# Nanobody mutations against ferredoxin-thioredoxin reductase

The target is the catalytic chain of ferredoxin-thioredoxin reductase: MNKPNSSSNNVTNNFEAMRKFSEAYAKRTGTFFCVDIGVTAVVIEGLAKHKSQYGAPLCPCRHYDNKVKEVANTYWNCPCVPMRERRECHCMLFLPSESEFAGNNQTIDMKLLLESVESIN

The starting nanobody, numbered sequentially along its chain: QGQLVESGGGLVQPGGSLRLSCADAGSSFNYFSMGWYRQAPGKERELVARITGEGITSYADFVKGRFTISRDNAKSTLYLQMNSLKPEDTAMYYCAKTVRLDDGGLRLYWGQGTRVTVSA

Co-folded model of the target and the binder:
Amino acid sequence: MNKPNSSSNNVTNNFEAMRKFSEAYAKRTGTFFCVDIGVTAVVIEGLAKHKSQYGAPLCPCRHYDNKVKEVANTYWNCPCVPMRERRECHCMLFLPSESEFAGNNQTIDMKLLLESVESIN
Amino acid sequence: QGQLVESGGGLVQPGGSLRLSCADAGSSFNYFSMGWYRQAPGKERELVARITGEGITSYADFVKGRFTISRDNAKSTLYLQMNSLKPEDTAMYYCAKTVRLDDGGLRLYWGQGTRVTVSA
């Protein structure tokens, strides 16, 4: 029986999916990515890893005692309840324009993103 | 929160040099990244240079080798050496620090800025 995907392919596909989701959600909600591209990069990587490992994009910017239970609870699955209800992103991924941390972009430069992930990891 | 203090800005002629400093009064080495950003009148704030906690640097394309970011961990100070300055570099320059908090979240802190004017 074949595995659904190789680990490399799953992570790559989920990284692209989370990048595309993030751009679409920022545009839909009128929010912007952080001035520090490294923040955007590490958060998208964390979302992709959680999606690959647990089947959902559980927020990577919080401590959990049990990630499987938190995924099932859905509250912190991106876009989390605080973000959907109050525009509160604890990762600084989606920022209101009035935030002093908001950059000018709702699209992500893939070159800078990949360089930032490489330098962080 | 107001632990970042920039200095070293001033008026300089084209082709000149300035060295900007950012003192981190909090003396924390637990940081994700630090960086210099600039904002010219009527323009959006833009990245100039970044340095990670491991010392990996990256620069905006307009820098073209003219600026160098560095950090002295013993003095808890971030630097930007600016050479071959052009009138287009006129802006308020801000230091920023991103830290990872104990709960896994990220927090960004700004300095108040130091003004750089490049004029004949």

Every structure and binding outcome here is a computational prediction, not a measurement.

## Leu106 to Phe

Leu106, in the binder's CDR3 loop, rests against target Val39. True or false: the Phe mutant and the starting design are predicted to bind about equally?

Result: False; the mutant fares far worse. It has no reliably modelled position on the target, so contacts cannot explain the drop. The starting design remains the current lead.

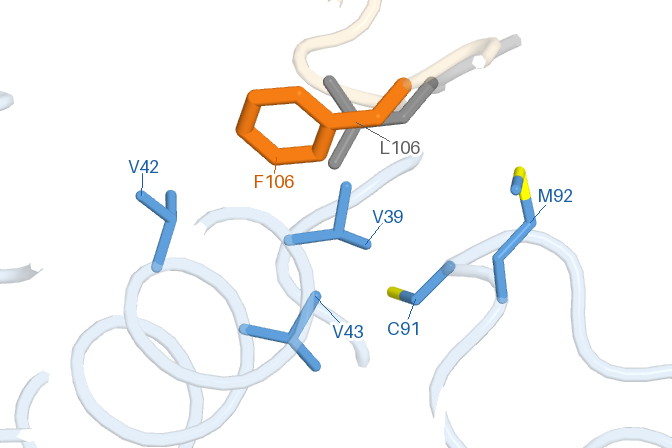
Leu106 to Phe, with the old side chain gray, the new one orange, and target residues including Val39 and Val42 blue. These views use one predicted model apiece and draw its polar contacts as dashes; only those that persist from model to model count as bonds in the text.

## Arg107 to Ile

Arg107 in CDR3 only grazes target Met92. Could Ile boost the predicted affinity?

Result: No, it likely reduces binding sharply. No dependable binding arrangement emerges. With so little target contact, Arg107 may instead support the loop's shape.

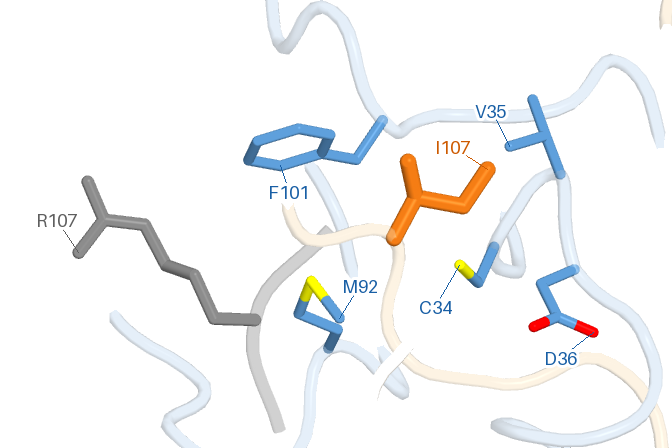
Arg107 to Ile, overlaid on the earlier design's pose, near target Met92 and Phe101.

## Leu108 to Met

Leu108 in CDR3 lies against target Met92 and Phe101. How does the Met mutant stack up against the current lead on predicted binding?

Result: Ahead of it, and it becomes the current lead. Met108 keeps both contacts and adds target Val35 and Asp36. Its flexible, unbranched side chain probably reaches further across this largely nonpolar patch.

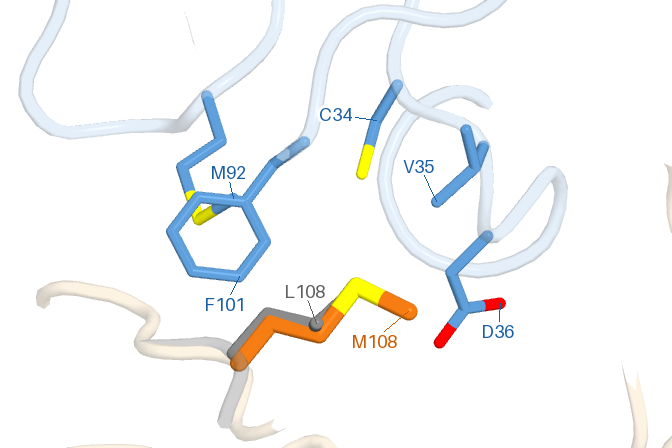
Leu108 to Met, with target Val35, Asp36, Met92 and Phe101.

## Gly104 to Ala

Gly104 in CDR3 brushes target Cys61. Is Ala likely to strengthen binding?

Result: No, it is predicted to weaken it greatly, and Gly stays. The mutant cannot be placed on the target with confidence. The loop may need a backbone shape that glycine adopts more easily than other residues.

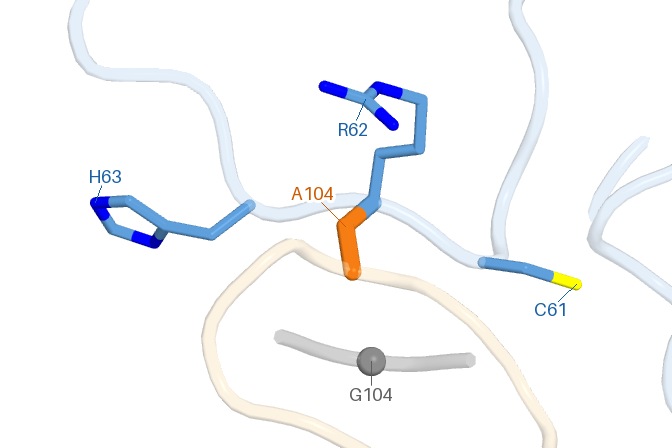
Gly104 to Ala, with target Cys61, Arg62 and His63.

## Glu54 to Arg

Glu54 in CDR2 makes marginal contact with target Ser119. Is the Arg mutant predicted to bind more tightly than the current lead?

Result: Yes, more tightly, and the mutation is carried forward. Arg54 lies against target Asn121 and hydrogen-bonds to its backbone, while binder Leu106 gains a backbone hydrogen bond with target His90. Removing a negative charge near target Glu118 may matter as much as the new contacts.

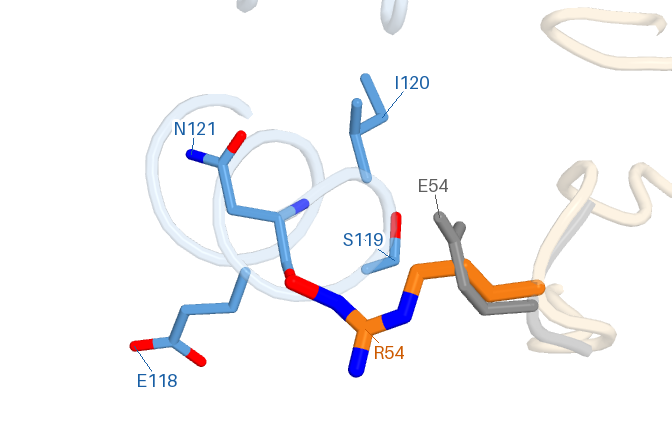
Glu54 to Arg, with target Glu118 through Asn121.

## Arg50 to His

Arg50 in CDR2 forms a salt bridge with target Asp36. True or false: the His mutant and the current lead are expected to bind about equally?

Result: True, so Arg stays. His50 hydrogen-bonds to Asp36, and binder Thr98 gains contact with target Val39. Together these may offset the lost salt bridge.

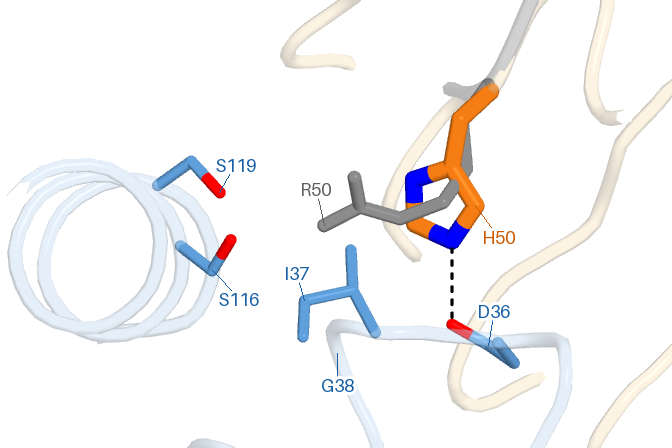
Arg50 to His, with target Asp36, Ile37 and Gly38.

## Leu106 to Phe, alongside Met108 and Arg54

Binder Leu106 now touches target Val39 and Cys91 and shares a backbone hydrogen bond with target His90. Could Phe boost the predicted affinity in this setting?

Result: Yes, it likely boosts binding, and this mutant becomes the current lead. Phe106 covers target Val39 and Val42, giving up the Cys91 and His90 contacts. Binder Asp103 moves its backbone hydrogen bond from target His63 to Arg62, and binder Gly105 loses its own with target Cys61.

The ring plausibly suits the two valines once the loop adjusts. The same mutation does badly in the starting design, so its benefit appears to depend on Met108, Arg54 or both.

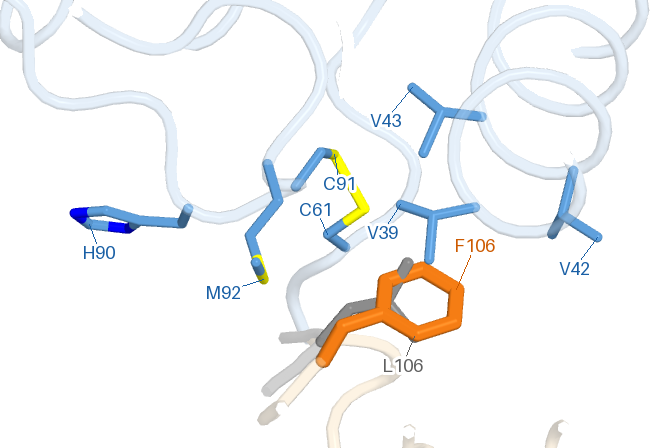
Leu106 to Phe, with target Val39, Val42, His90 and Cys91.

## Gly105 to Phe

Gly105 in CDR3 lightly touches target Cys61 and His90. How does the Phe mutant compare with the current lead on modelled binding?

Result: Behind it, so Gly stays. Phe105 makes fuller contact with both residues, which does not explain the loss. Restricting a flexible loop position may cost more than that contact returns.

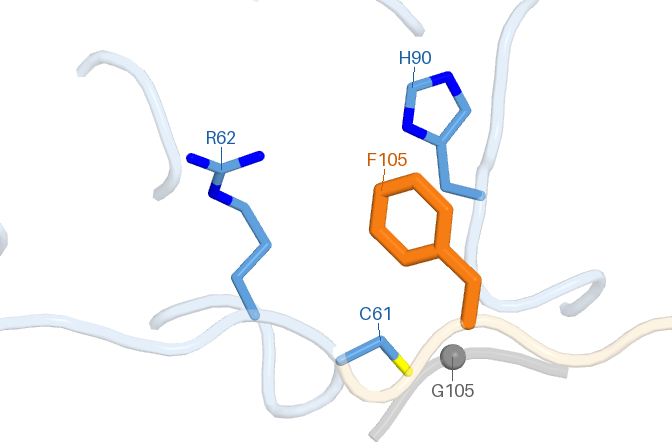
Gly105 to Phe, with target Cys61, Arg62 and His90.

## Met108 to Trp

Binder Met108 nestles among target Val35, Asp36, Met92 and Phe101. Is Trp likely to strengthen binding?

Result: No, predicted binding is far weaker. Trp108 retains only a glancing contact with Met92. Its rigid double ring is probably too bulky for a space that accepts Leu and favors Met.

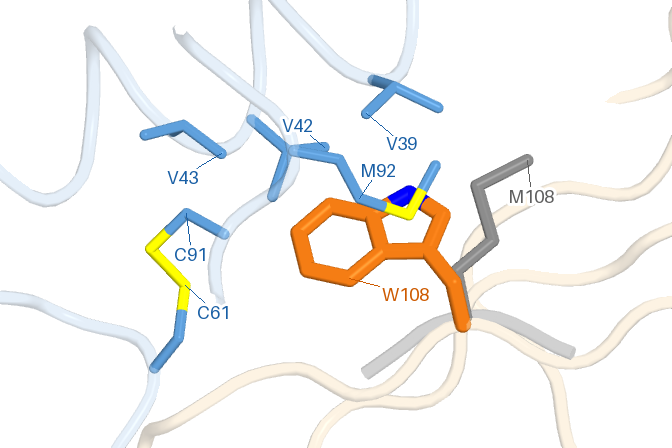
Met108 to Trp, with the old binder overlaid on the new pose, near target Val39, Cys91 and Met92.

## Gly104 to Tyr

Binder Gly104 just reaches target Pro60 and Cys61. Is the Tyr mutant expected to bind more tightly than the current lead?

Result: No, far less tightly. Tyr104 presses against target Val42, Gly46, Pro60 and Cys61, but binder Thr52 loses its packing against target Ser119, and binder Asp103 its backbone bond with target Arg62. Since even Ala does badly here, the loop probably depends on glycine's small size or backbone freedom.

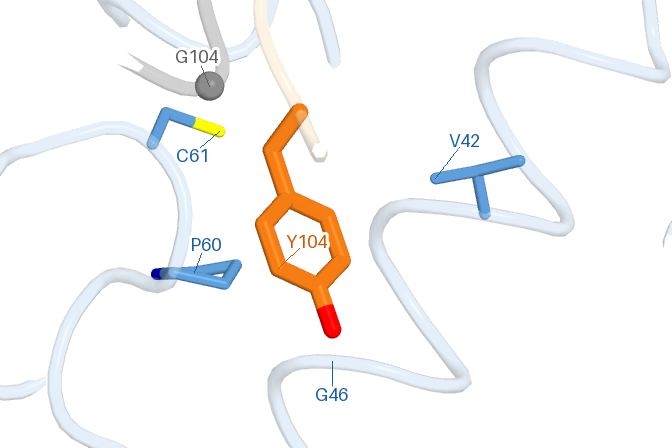
Gly104 to Tyr, with target Val42, Gly46, Pro60 and Cys61.

## Arg54 to Lys

Binder Arg54 leans on target Asn121 and hydrogen-bonds to its backbone. True or false: the Lys mutant and the current lead have similar predicted binding?

Result: True, and Arg stays. Lys54 keeps the hydrogen bond and the positive charge but loses the packing, which seems to contribute little.

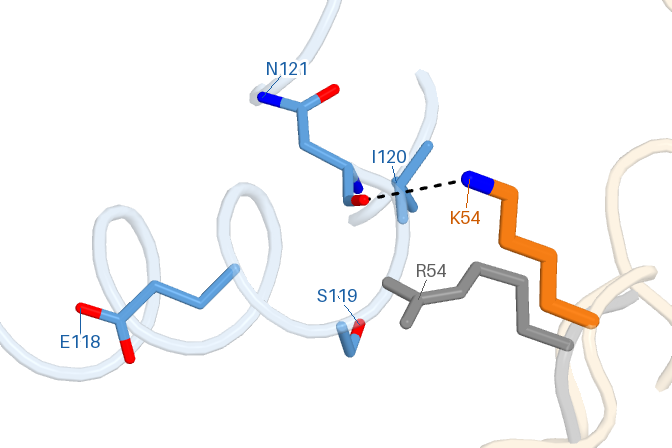
Arg54 to Lys, with target Glu118 through Asn121.

## Phe32 to Leu

Phe32 in CDR1 contacts target Gly38, Val39, Val42 and Ile120. Could Leu boost the computed affinity?

Result: No, binding likely stays level, and Phe is retained. Leu32 keeps these contacts except Val42, which binder Arg100 now touches, while binder Phe106 gains target Cys91. A smaller nonpolar residue seems adequate, perhaps because its neighbors compensate.

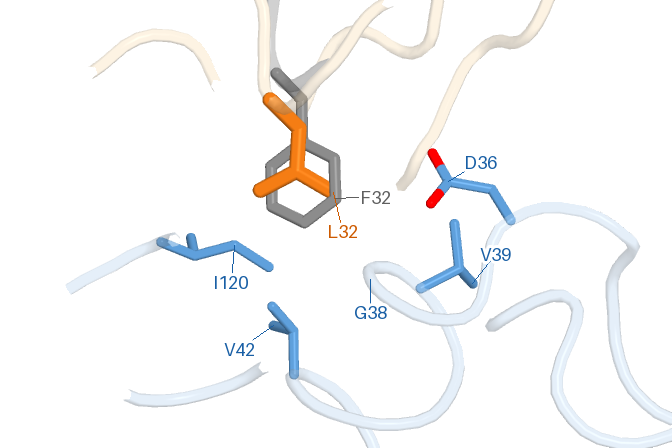
Phe32 to Leu, with target Gly38, Val39, Val42 and Ile120.

## Phe106 to Val

Binder Phe106 spans target Val39 and Val42. Where does the Val mutant stand against the current lead on predicted binding?

Result: Far behind it. Val106 reaches only Val39, and binder Asp103 loses its backbone bond with target Arg62. Valine is probably too short to cover this face of the target helix.

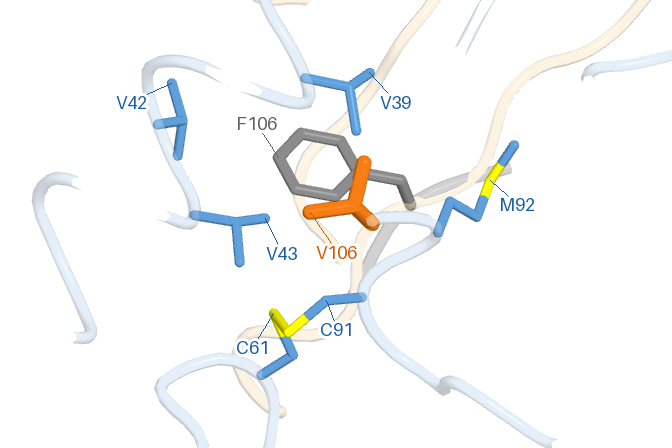
Phe106 to Val, with target Val39, Val42 and Val43.

## Ser33 to Thr

Ser33 in CDR1 hydrogen-bonds to target Asp36. Is Thr likely to strengthen binding?

Result: No, it is predicted to be neutral, and Ser stays. Thr33 sits against Asp36 without the hydrogen bond. Binder Arg50 and Thr98 may already give that carboxylate enough polar partners.

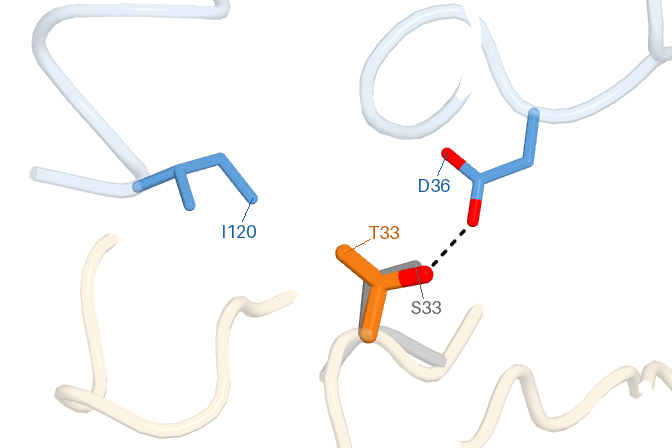
Ser33 to Thr, with target Asp36 and Ile120.

## Ser28 to Ile

Ser28 in CDR1 has no consistent contact with the target. Is the Ile mutant modelled to bind more tightly than the current lead?

Result: No, about as tightly, so Ser stays. Binder Phe106 gains contact with target Cys91, but Ile28 finds no steady partner and probably lies too far away to matter.

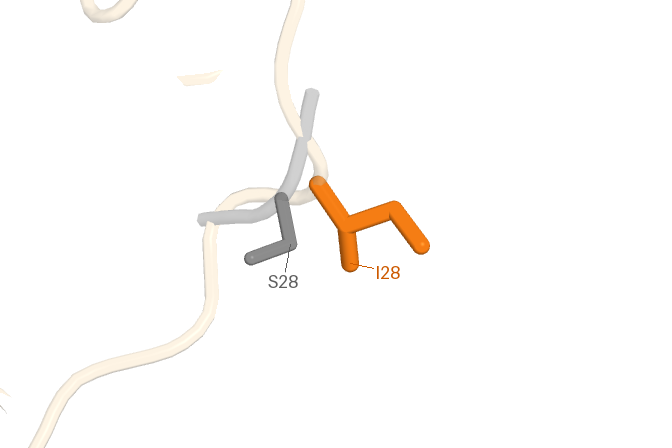
Ser28 to Ile, with no target residue near enough to show.

## Arg54 to Ser

Binder Arg54 meets target Asn121 through packing and a hydrogen bond. True or false: the Ser mutant and the current lead are predicted to bind about equally?

Result: True, and Arg stays. Ser54 loses both interactions and merely skims target Ser119. This suggests that the gain from Glu54 to Arg comes mainly from removing the acid.

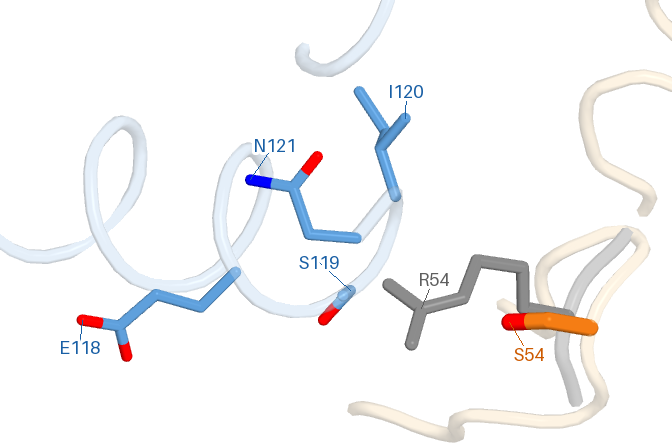
Arg54 to Ser, with target Glu118 through Asn121.

## Arg54 to Asn

Binder Arg54 uses its long side chain to reach target Asn121. Could the shorter, neutral Asn boost the predicted affinity?

Result: No, binding likely stays level. Asn54 hydrogen-bonds to the backbone of target Ile120, while binder Thr52 loses its packing against target Ser119. Again, a positive charge appears unnecessary here.

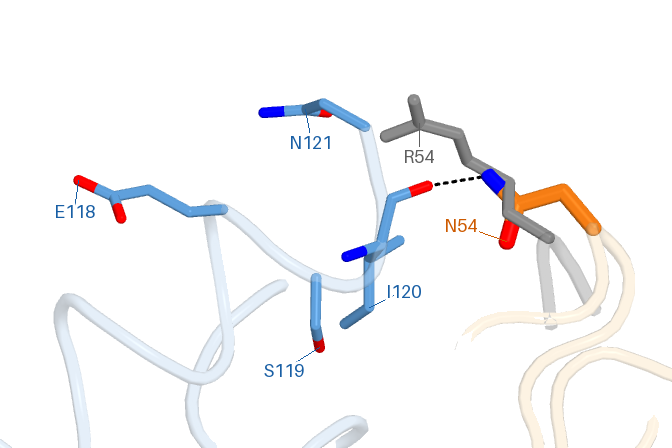
Arg54 to Asn, with target Glu118 through Asn121.

## The best design: Glu54 to Arg, Leu106 to Phe and Leu108 to Met

With these mutations, the nanobody is predicted to bind far better than the starting design: QGQLVESGGGLVQPGGSLRLSCADAGSSFNYFSMGWYRQAPGKERELVARITGRGITSYADFVKGRFTISRDNAKSTLYLQMNSLKPEDTAMYYCAKTVRLDDGGFRMYWGQGTRVTVSA

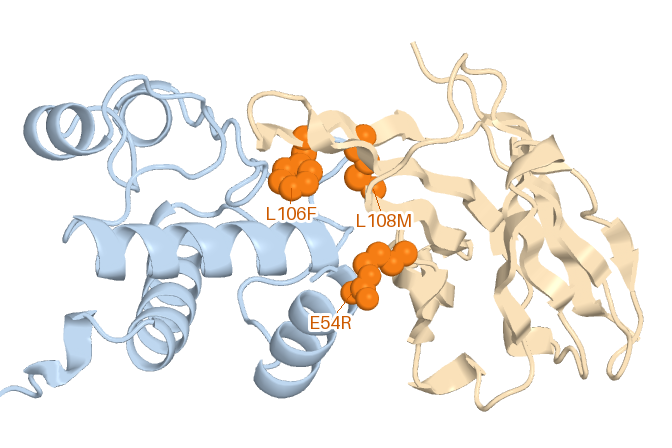
The final complex, with the target pale blue, the binder pale orange, and binder Arg54, Phe106 and Met108 as orange spheres.

## What this target wants from a binder

The predictions favor nonpolar cover for two target patches. The helix bearing Val39 and Val42 takes Phe or Leu at binder position 32 and Phe at 106, although Phe106 helps only in the design already carrying Met108 and Arg54. The patch around target Val35, Met92 and Phe101 suits the binder's flexible Met108, with framework Tyr37 and Trp110 alongside.

Target Asp36 receives polar contacts from binder Ser33, Arg50 and Thr98, with Thr33 or His50 each tolerated. Further out, binder Glu44 and Arg45 hydrogen-bond to target Asn104, binder Thr52 and Ile56 meet target Ser119, and binder Asp103 pairs its backbone with target Arg62. At binder position 54, Arg, Lys, Ser and Asn serve about equally.

In the binder, the predictions argue against Glu at 54, a short Val at 106, a bulky Trp at 108 and Ile in place of Arg107. They also favor keeping Gly104 and Gly105, where even side chains that add target contacts lower the predicted binding.